A phenylalanine on a loop, two positions along from a tryptophan, is the most distinctive residue of this site on an OB-fold protein from Eggerthella. The binder is a nanobody, with three variable loops, CDR1 to CDR3, on a supporting framework. All structures here are computed, so read every effect on binding as a prediction and never as a measurement.

The target sequence is: MVYHAWKYDDPSLSYNSYTVADLLNELEGNAMRAKDAHKNELVQLKGYIAGFDASGSYVTVGTSDRWSFDDVRCDIETDEQKAILSDHSVGDYICLQGKITMVGELLGYSMDIHRIL

The starting nanobody is: QVQLVESGGGVVQPGRSLRLSCAASGSLDNLLTMGWYRQAPGKQRELVASIKAKDGKTNYADSVKGRFTISRDNSKNTMYLQMNSLKPEDTAVYYCYALIAEFRSLYSYPKVLYWGQGTQVTVSS

Co-folded model of the target and the binder:
């Protein structure tokens, strides 16, 4: 059996740290500037789990007010990530690293998860 | 399911006013934001104005601030855009939209974006 390292285990990758609130405030202030700054950026995201997709494709991470729906869509990329997240509950504080894939004034932020810390 | 129908567009002279309406049918439970985009020929669709359902906070494009006012009448499920001091640059198809956190399960409320069909506004002498 051959083991394959997850491609984002590379220690040379550098992730900029943000809370969900930080990213949302930037988007609200100037969506064009937020897109220029954050699309394709490697980020470490801190926030509260707001929801789980029933098919296991993504989780949402927001502020402490789940019913504001001010959240980031975080796409699950591996079975390991899915397993880790299945042990979590809505409202848990979480820190994860990944790459922002969408920044939009209508739907907000999306990212691909690289790892959960 | 939500349907949005715009009305109130037309042809007017510069400096005049128009009021656009966006009537929504269907459930607006968990509505997050409503607003207006516009698209002029050969240009990308751009935000004009938005209003948040939770607190009524409004946002406007710089090009329309002070001239346009967005509002909602919750009793009629209708949103309005009052457009004053119209300029030829305001000529576009105006689209209303609604962003809704749609119930799928106790753990999932995906954001869904609904658009109207658009109403033409033409400002010319």
């Amino acid at each position: 059996m051959v083991y394959h390292a997850w491609k984002y285990d590379d220690p040379s990758l550098s992730y900029n740290s943000y809370t969900v609130a930080d990213l949302l405030n930037e988007l609200e202030g100037n969506a064009m500037r937020a897109k220029d700054a954050h699309k394709n950026e490697l980020v470490q995201l801190k926030g509260y789990i707001a929801g789980f997709d029933a098919s296991g494709s993504y989780v949402t991470v927001g502020t402490s007010d789940r019913w504001s729906f001010d959240d980031v869509r975080c796409d699950i990329e591996t079975d390991e990530q899915k397993a880790i997240l299945s042990d979590h509950s809505v409202g848990d504080y979480i820190c994860l690293q990944g790459k922002i894939t969408m920044v939009g004034e209508l739907l907000g932020y999306s990212m691909d998860i690289h790892r959960i810390l | 399911q939500v349907q949005l129908v715009e009305s109130g567009g037309g042809v007017v002279q510069p400096g005049r006013s128009l009021r656009l309406s966006c009537a929504a049918s269907g459930s607006l439970d968990n509505l997050l934001t409503m607003g207006w985009y516009r698209q002029a020929p050969g240009k990308q669709r751009e935000l004009v104005a938005s209003i948040k359902a939770k607190d009524g906070k409004t946002n406007y494009a710089d090009s329309v601030k002070g001239r346009f006012t967005i509002s909602r009448d919750n009793s009629k499920n209708t949103m309005y855009l009052q457009m004053n001091s119209l300029k030829p640059e305001d000529t576009a198809v105006y689209y209303c939209y609604a962003l809704i956190a749609e119930f799928r399960s106790l753990y999932s409320y995906p954001k869904v974006l609904y658009w109207g069909q658009g109403t033409q506004v033409t400002v010319s002498s």

Positions run sequentially along each chain, without antibody numbering. Each mutant is compared with the parent sequence, meaning the best design so far.

We begin with two edits in CDR3, L to Y at position 99 and L to K at position 113. The binder's L99 only grazes the target's L106 and L107, while its L113 rests against target L106. This mutant is inferior by the score. It has no dependable docked pose, so its new contacts cannot be read. A bulky ring and a charge may both sit poorly beside two leucines, but their effects cannot be separated.

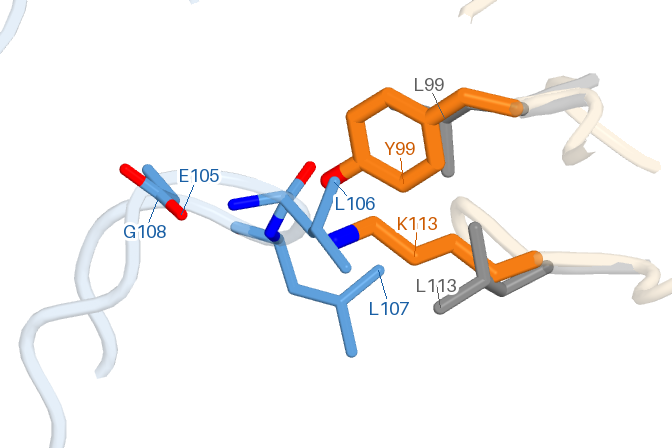
L to Y at position 99 and L to K at position 113 are overlaid on the parent's pose near target L106 and L107, with old side chains gray, new ones orange and target residues blue. Here and below, any dashes link polar atoms that lie close in one sampled model; the discussion ignores those that don't recur across predictions.

The next mutant pairs Y to M at position 97 with L to V at position 113. Both original CDR3 residues lie against the target's L106. The score ranks the pair inferior, and the docking is uncertain. Both replacements are hydrophobic, which suggests that shape and reach also matter around this leucine.

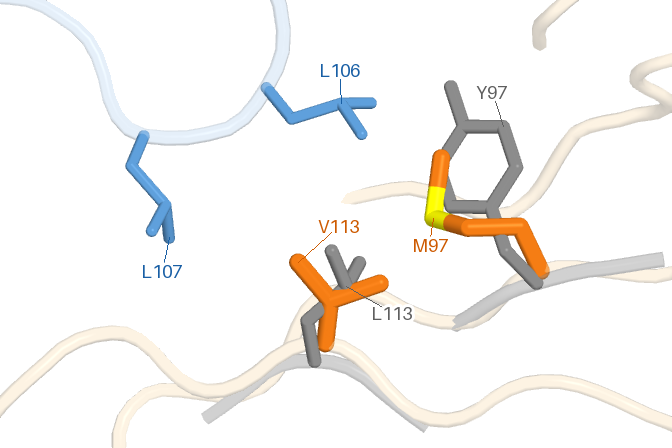
Y to M at position 97 and L to V at position 113 are overlaid on the parent's pose beside target L106 and L107.

Now take L to E at position 32, in CDR1, with K to Q at position 54, in CDR2. The binder's L32 touches target F69, and its K54 forms a salt bridge, a pairing of opposite charges, with target D65. The result is inferior by the score, with no reliable pose. Placing an acid by an aromatic ring or neutralizing the lysine could each be responsible.

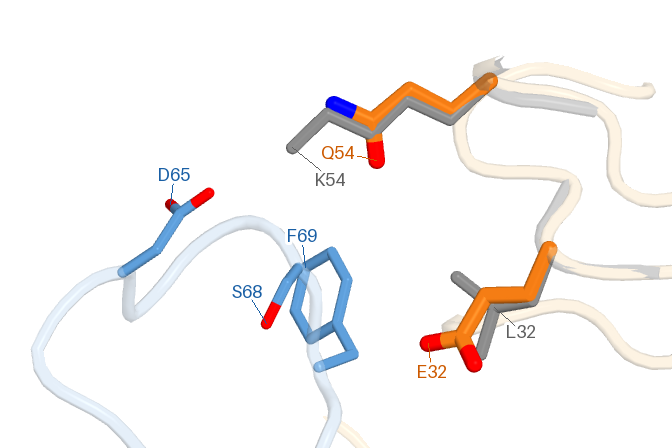
L to E at position 32 and K to Q at position 54 are overlaid on the parent's pose near target D65, S68 and F69.

A single edit follows, Y to T at position 109. This CDR3 tyrosine leans on the target's W67 and F69. By the score, threonine is inferior, and the model cannot place the mutant with confidence. Threonine keeps a hydroxyl but is much shorter, so it probably cannot replace the ring's broad contact with the target.

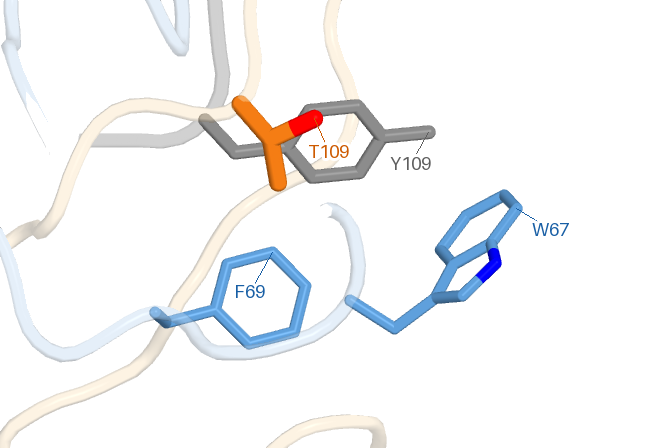
Y to T at position 109 is shown with target W67 and F69.

Consider L to I at position 28 together with K to I at position 54. The binder's L28, in CDR1, has no lasting contact with the target, whereas K54 pairs with target D65. The mutant comes out inferior by the score and lacks a trustworthy pose. Losing the salt bridge is a plausible cause, though the other edit could alter the shape of CDR1.

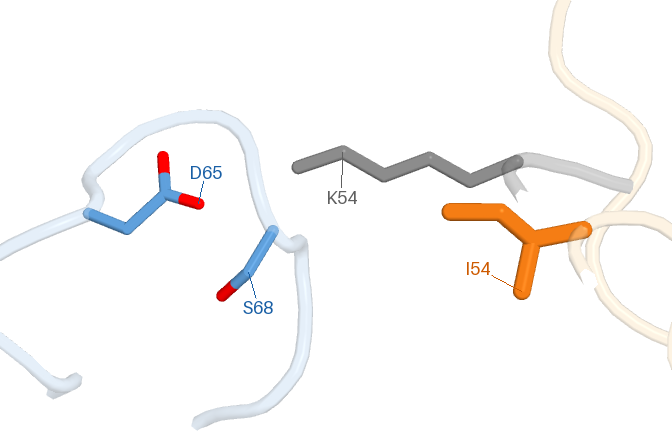
K to I at position 54 is shown with target D65 and S68.

Another mutant combines L to I at position 32 with K to G at position 54, changing the residues that meet target F69 and D65, respectively. It is inferior to the parent sequence by the score, and its placement is unresolved. Glycine removes the charge and may loosen CDR2, so this says little about isoleucine alone.

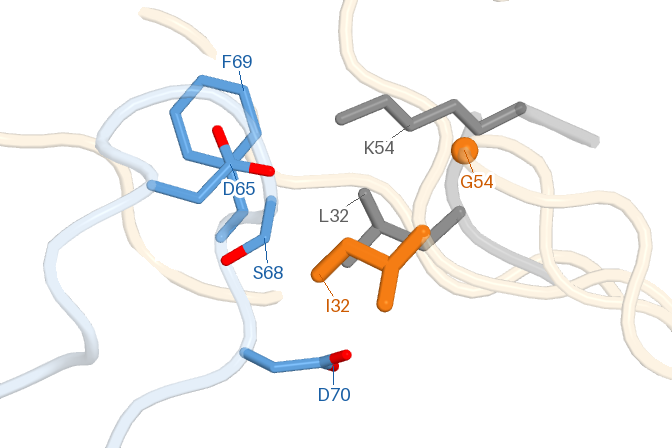
L to I at position 32 and K to G at position 54 are shown near target D65, S68, F69 and D70.

Back in CDR3, the edits are R to A at position 104 and Y to I at position 107. The binder's R104 has no consistent partner, and its Y107 makes a backbone-to-backbone hydrogen bond with target F52. This mutant is far superior by the score and becomes the parent sequence. A104 also lacks a steady contact, while I107 keeps the hydrogen bond and now nestles against target F52 and V90. A branched hydrophobic side chain seems to suit that nonpolar spot, although removing the arginine may contribute too.

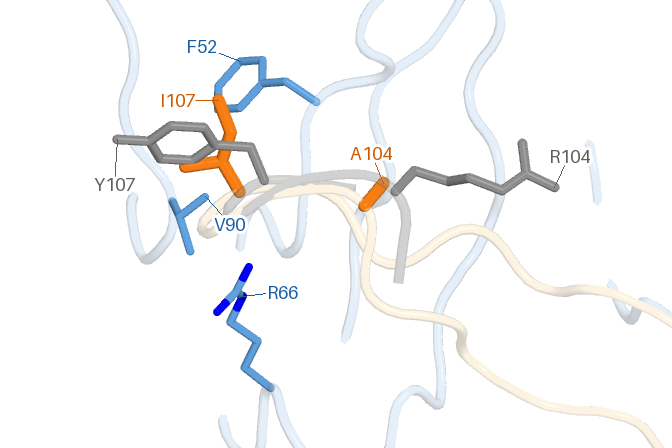
R to A at position 104 and Y to I at position 107 are shown with target F52, R66 and V90.

On this new parent sequence come S to Y at position 108 and Y to T at position 109. The binder's S108 hydrogen bonds to the backbone of target F52, and its Y109 contacts target W67 and F69. The score marks this mutant as far inferior, and no clear pose emerges. Threonine at 109 has already fared poorly alone, and a large ring at 108 may add crowding.

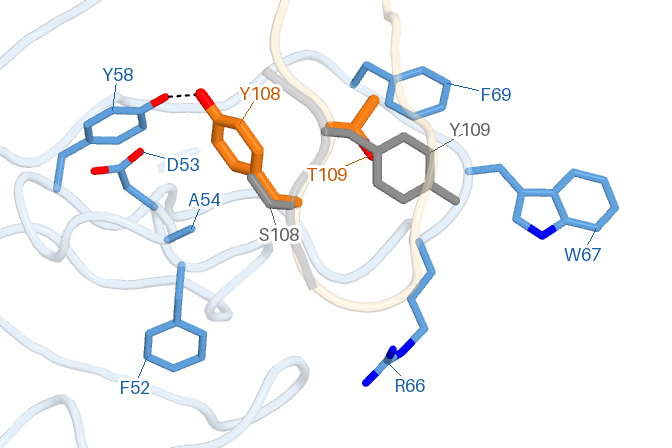
S to Y at position 108 and Y to T at position 109 are shown near target F52, Y58, W67 and F69.

Next is Y to H at position 97, where the binder's tyrosine lies against target L106. Histidine proves far inferior by the score, leaving the docking in doubt. Its smaller, more polar ring probably covers the leucine less well. The earlier methionine mutant is also consistent with a preference for tyrosine here.

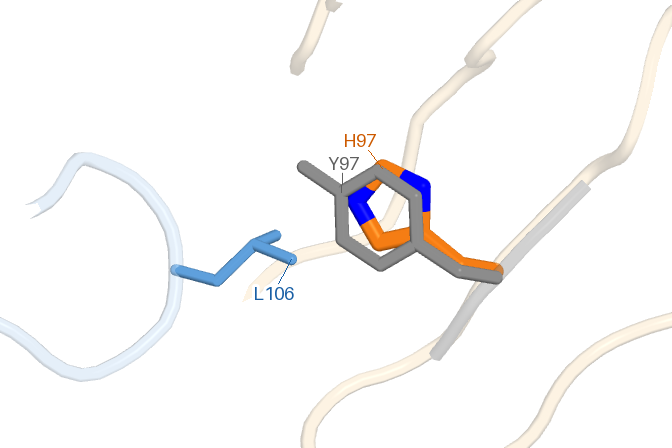
Y to H at position 97 is shown beside target L106.

Three CDR3 edits arrive together: L to I at position 99, L to M at position 106 and P to M at position 110. The binder's L99 brushes target L106 and L107, its own L106 makes a backbone hydrogen bond to target R66, and its P110 skims target Y58. The combination is superior by the score, and all three edits pass into the parent sequence. I99 now packs against both target leucines, M106 keeps the hydrogen bond, and M110 still makes only slight contact. Elsewhere, binder F103 gains contact with target W67 and F69, binder Y109 trades target W67 for A50, and binder I107 loses its packing on target F52. The loop appears to resettle, and no single edit can take the credit.

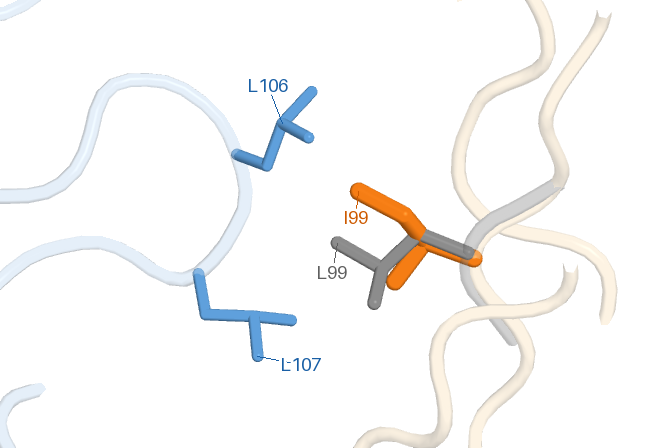
L to I at position 99 is shown with target L106 and L107.

The following mutant carries F to P at position 103, Y to F at position 109 and L to F at position 113. Binder F103 covers target W67 and F69, and binder L113 meets target L106. Binder Y109 packs against target A50, G51, T60 and F69, hydrogen bonds to T60 and D71, and makes a backbone hydrogen bond with Y58. By the score the mutant is far inferior, with no convincing pose. It gives up a ring at 103 and a hydroxyl at 109 while adding bulk at 113, and any of these could matter.

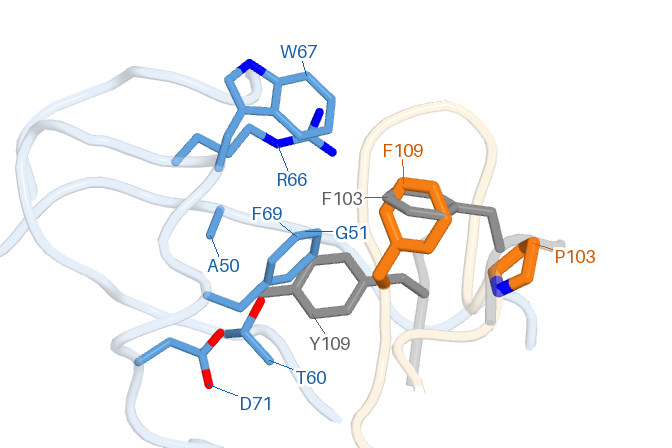
F to P at position 103 and Y to F at position 109 are overlaid on the parent's pose near target T60, W67, F69 and D71.

Now try S to V at position 108 with K to E at position 111. Binder S108 bonds to the backbone of target F52 and touches target A54. Binder K111 bonds to the backbone of target F69 and pairs with target D71. The outcome is far inferior by the score, and the pose is unreliable. Valine has no hydroxyl to offer, and glutamate would likely be repelled by the target's aspartate.

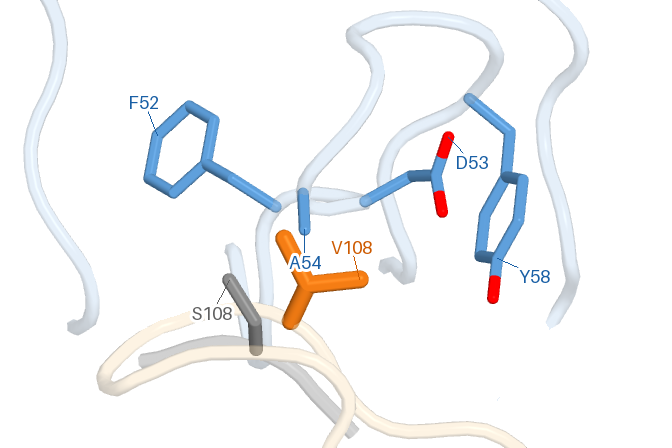
S to V at position 108 is overlaid on the parent's pose near target F52, D53, A54 and Y58.

Another set comprises I to L at position 99, M to Q at position 110 and L to D at position 113. Binder I99 contacts target L106 and L107, binder M110 grazes target Y58, and binder L113 contacts target L106. The score puts this mutant far below the parent sequence, and the model finds no firm placement. Aspartate against a leucine is a likely liability, though the other edits may share the blame.

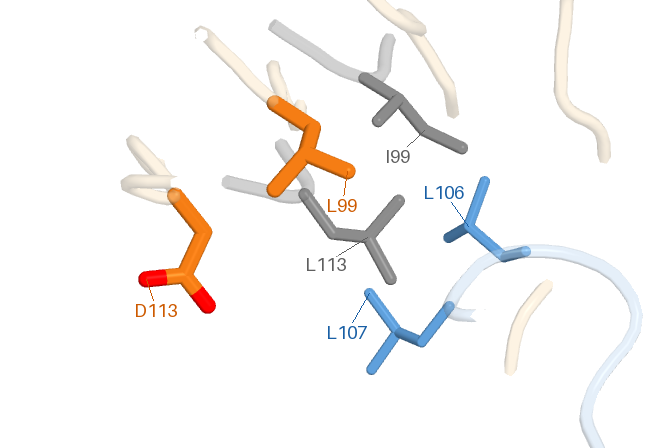
I to L at position 99 and L to D at position 113 are shown with target L106 and L107.

The edit F to Y at position 103 adds just a hydroxyl to the ring that lies on target W67 and F69. Tyrosine is far inferior by the score. It keeps contact with F69 but loses W67. Binder M106 also loses its bond to target R66, and binder Y109 its packing on target A50 and G51. A new salt bridge from binder K52 to target D70 and a bond from binder S108 to the backbone of target A54 evidently do not compensate. The hydroxyl may be hard to accommodate, displacing the loop.

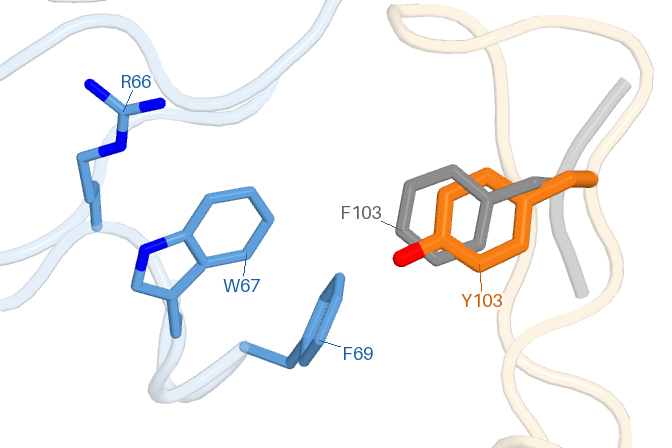
F to Y at position 103 is shown with target R66, W67 and F69.

In CDR1, L to V at position 32 shortens a side chain that touches target F69. The score rates valine superior, and this mutant becomes the parent sequence. V32 still contacts F69, while binder K52 gains a salt bridge with target D70 and binder K54 now touches target S68. The smaller residue may let neighboring CDR2 settle closer.

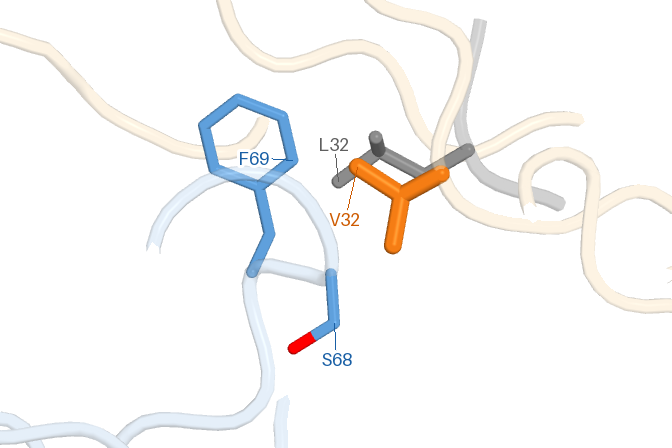
L to V at position 32 is shown with target S68 and F69.

Next come K to R at position 54, F to E at position 103 and S to Y at position 108. Binder K54 meets target D65 and S68, binder F103 covers target W67 and F69, and binder S108 bonds to the backbone of target F52. This mutant is far inferior by the score. It docks in a different pose, where R54 and E103 have no stable contacts and Y108 touches target L117. Changing three contact residues at once probably undermines the original fit.

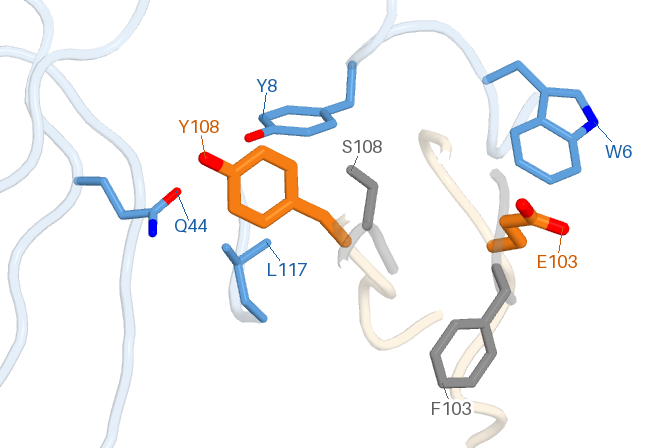
S to Y at position 108 and F to E at position 103 are shown near target W6, Y8, Q44 and L117, with the parent overlaid on the mutant's pose.

Take K to E at position 54 with I to L at position 99. The lysine engages target D65 and S68, and the isoleucine target L106 and L107. By the score the pair is far inferior, and its docking is indeterminate. Glutamate would face a like charge at D65, and leucine may weaken the packing at 99.

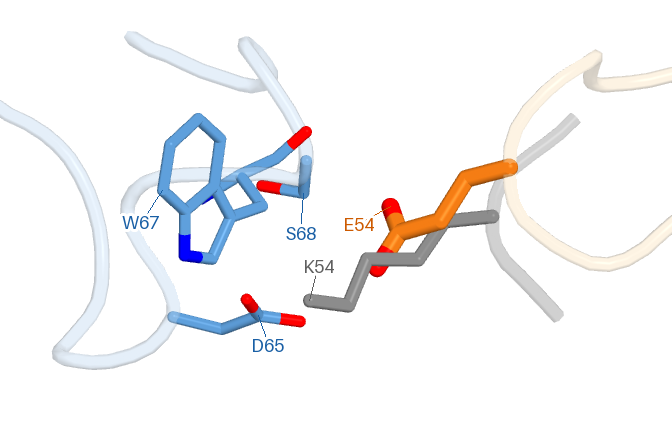
K to E at position 54 is shown with target D65, W67 and S68.

The best design overall is therefore the mutant that introduced V32, which also carries I99, A104, M106, I107 and M110. It is far superior to the starting nanobody by the score, and its interface is predicted with confidence.

Its sequence is: QVQLVESGGGVVQPGRSLRLSCAASGSLDNLVTMGWYRQAPGKQRELVASIKAKDGKTNYADSVKGRFTISRDNSKNTMYLQMNSLKPEDTAVYYCYAIIAEFASMISYMKVLYWGQGTQVTVSS

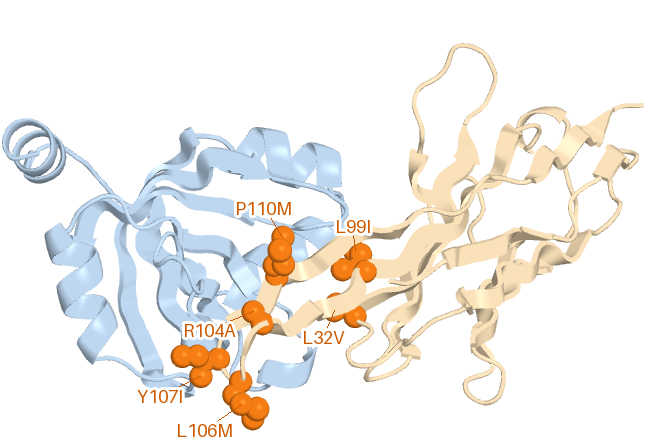
The final complex shows the target in pale blue and the binder in pale orange, with side chains that differ from the start as orange spheres.

The predictions favor a binder that covers two hydrophobic patches. Target F69 is surrounded by binder N30, V32, A101, F103 and Y109, with F103 also reaching target W67. Single edits support a compact valine at 32, phenylalanine over tyrosine at 103, and tyrosine over threonine at 109. Target L106 is enclosed by binder Y97, I99 and L113 and by the framework's Y37 and W115, with tyrosine preferred over histidine at 97.

The favored design also sets an isoleucine at 107 against target F52 and V90, and keeps a small serine at 108 bonded to the F52 backbone. Binder lysines 52, 54, 57 and 111 pair with target D70, D65, E28 and D71, respectively, while binder Y37 hydrogen bonds to target E105. The predictions argue against removing or reversing the charge at 54, reversing it at 111, putting charges on the hydrophobic patches, or enlarging 108, although these lessons all come from combined edits.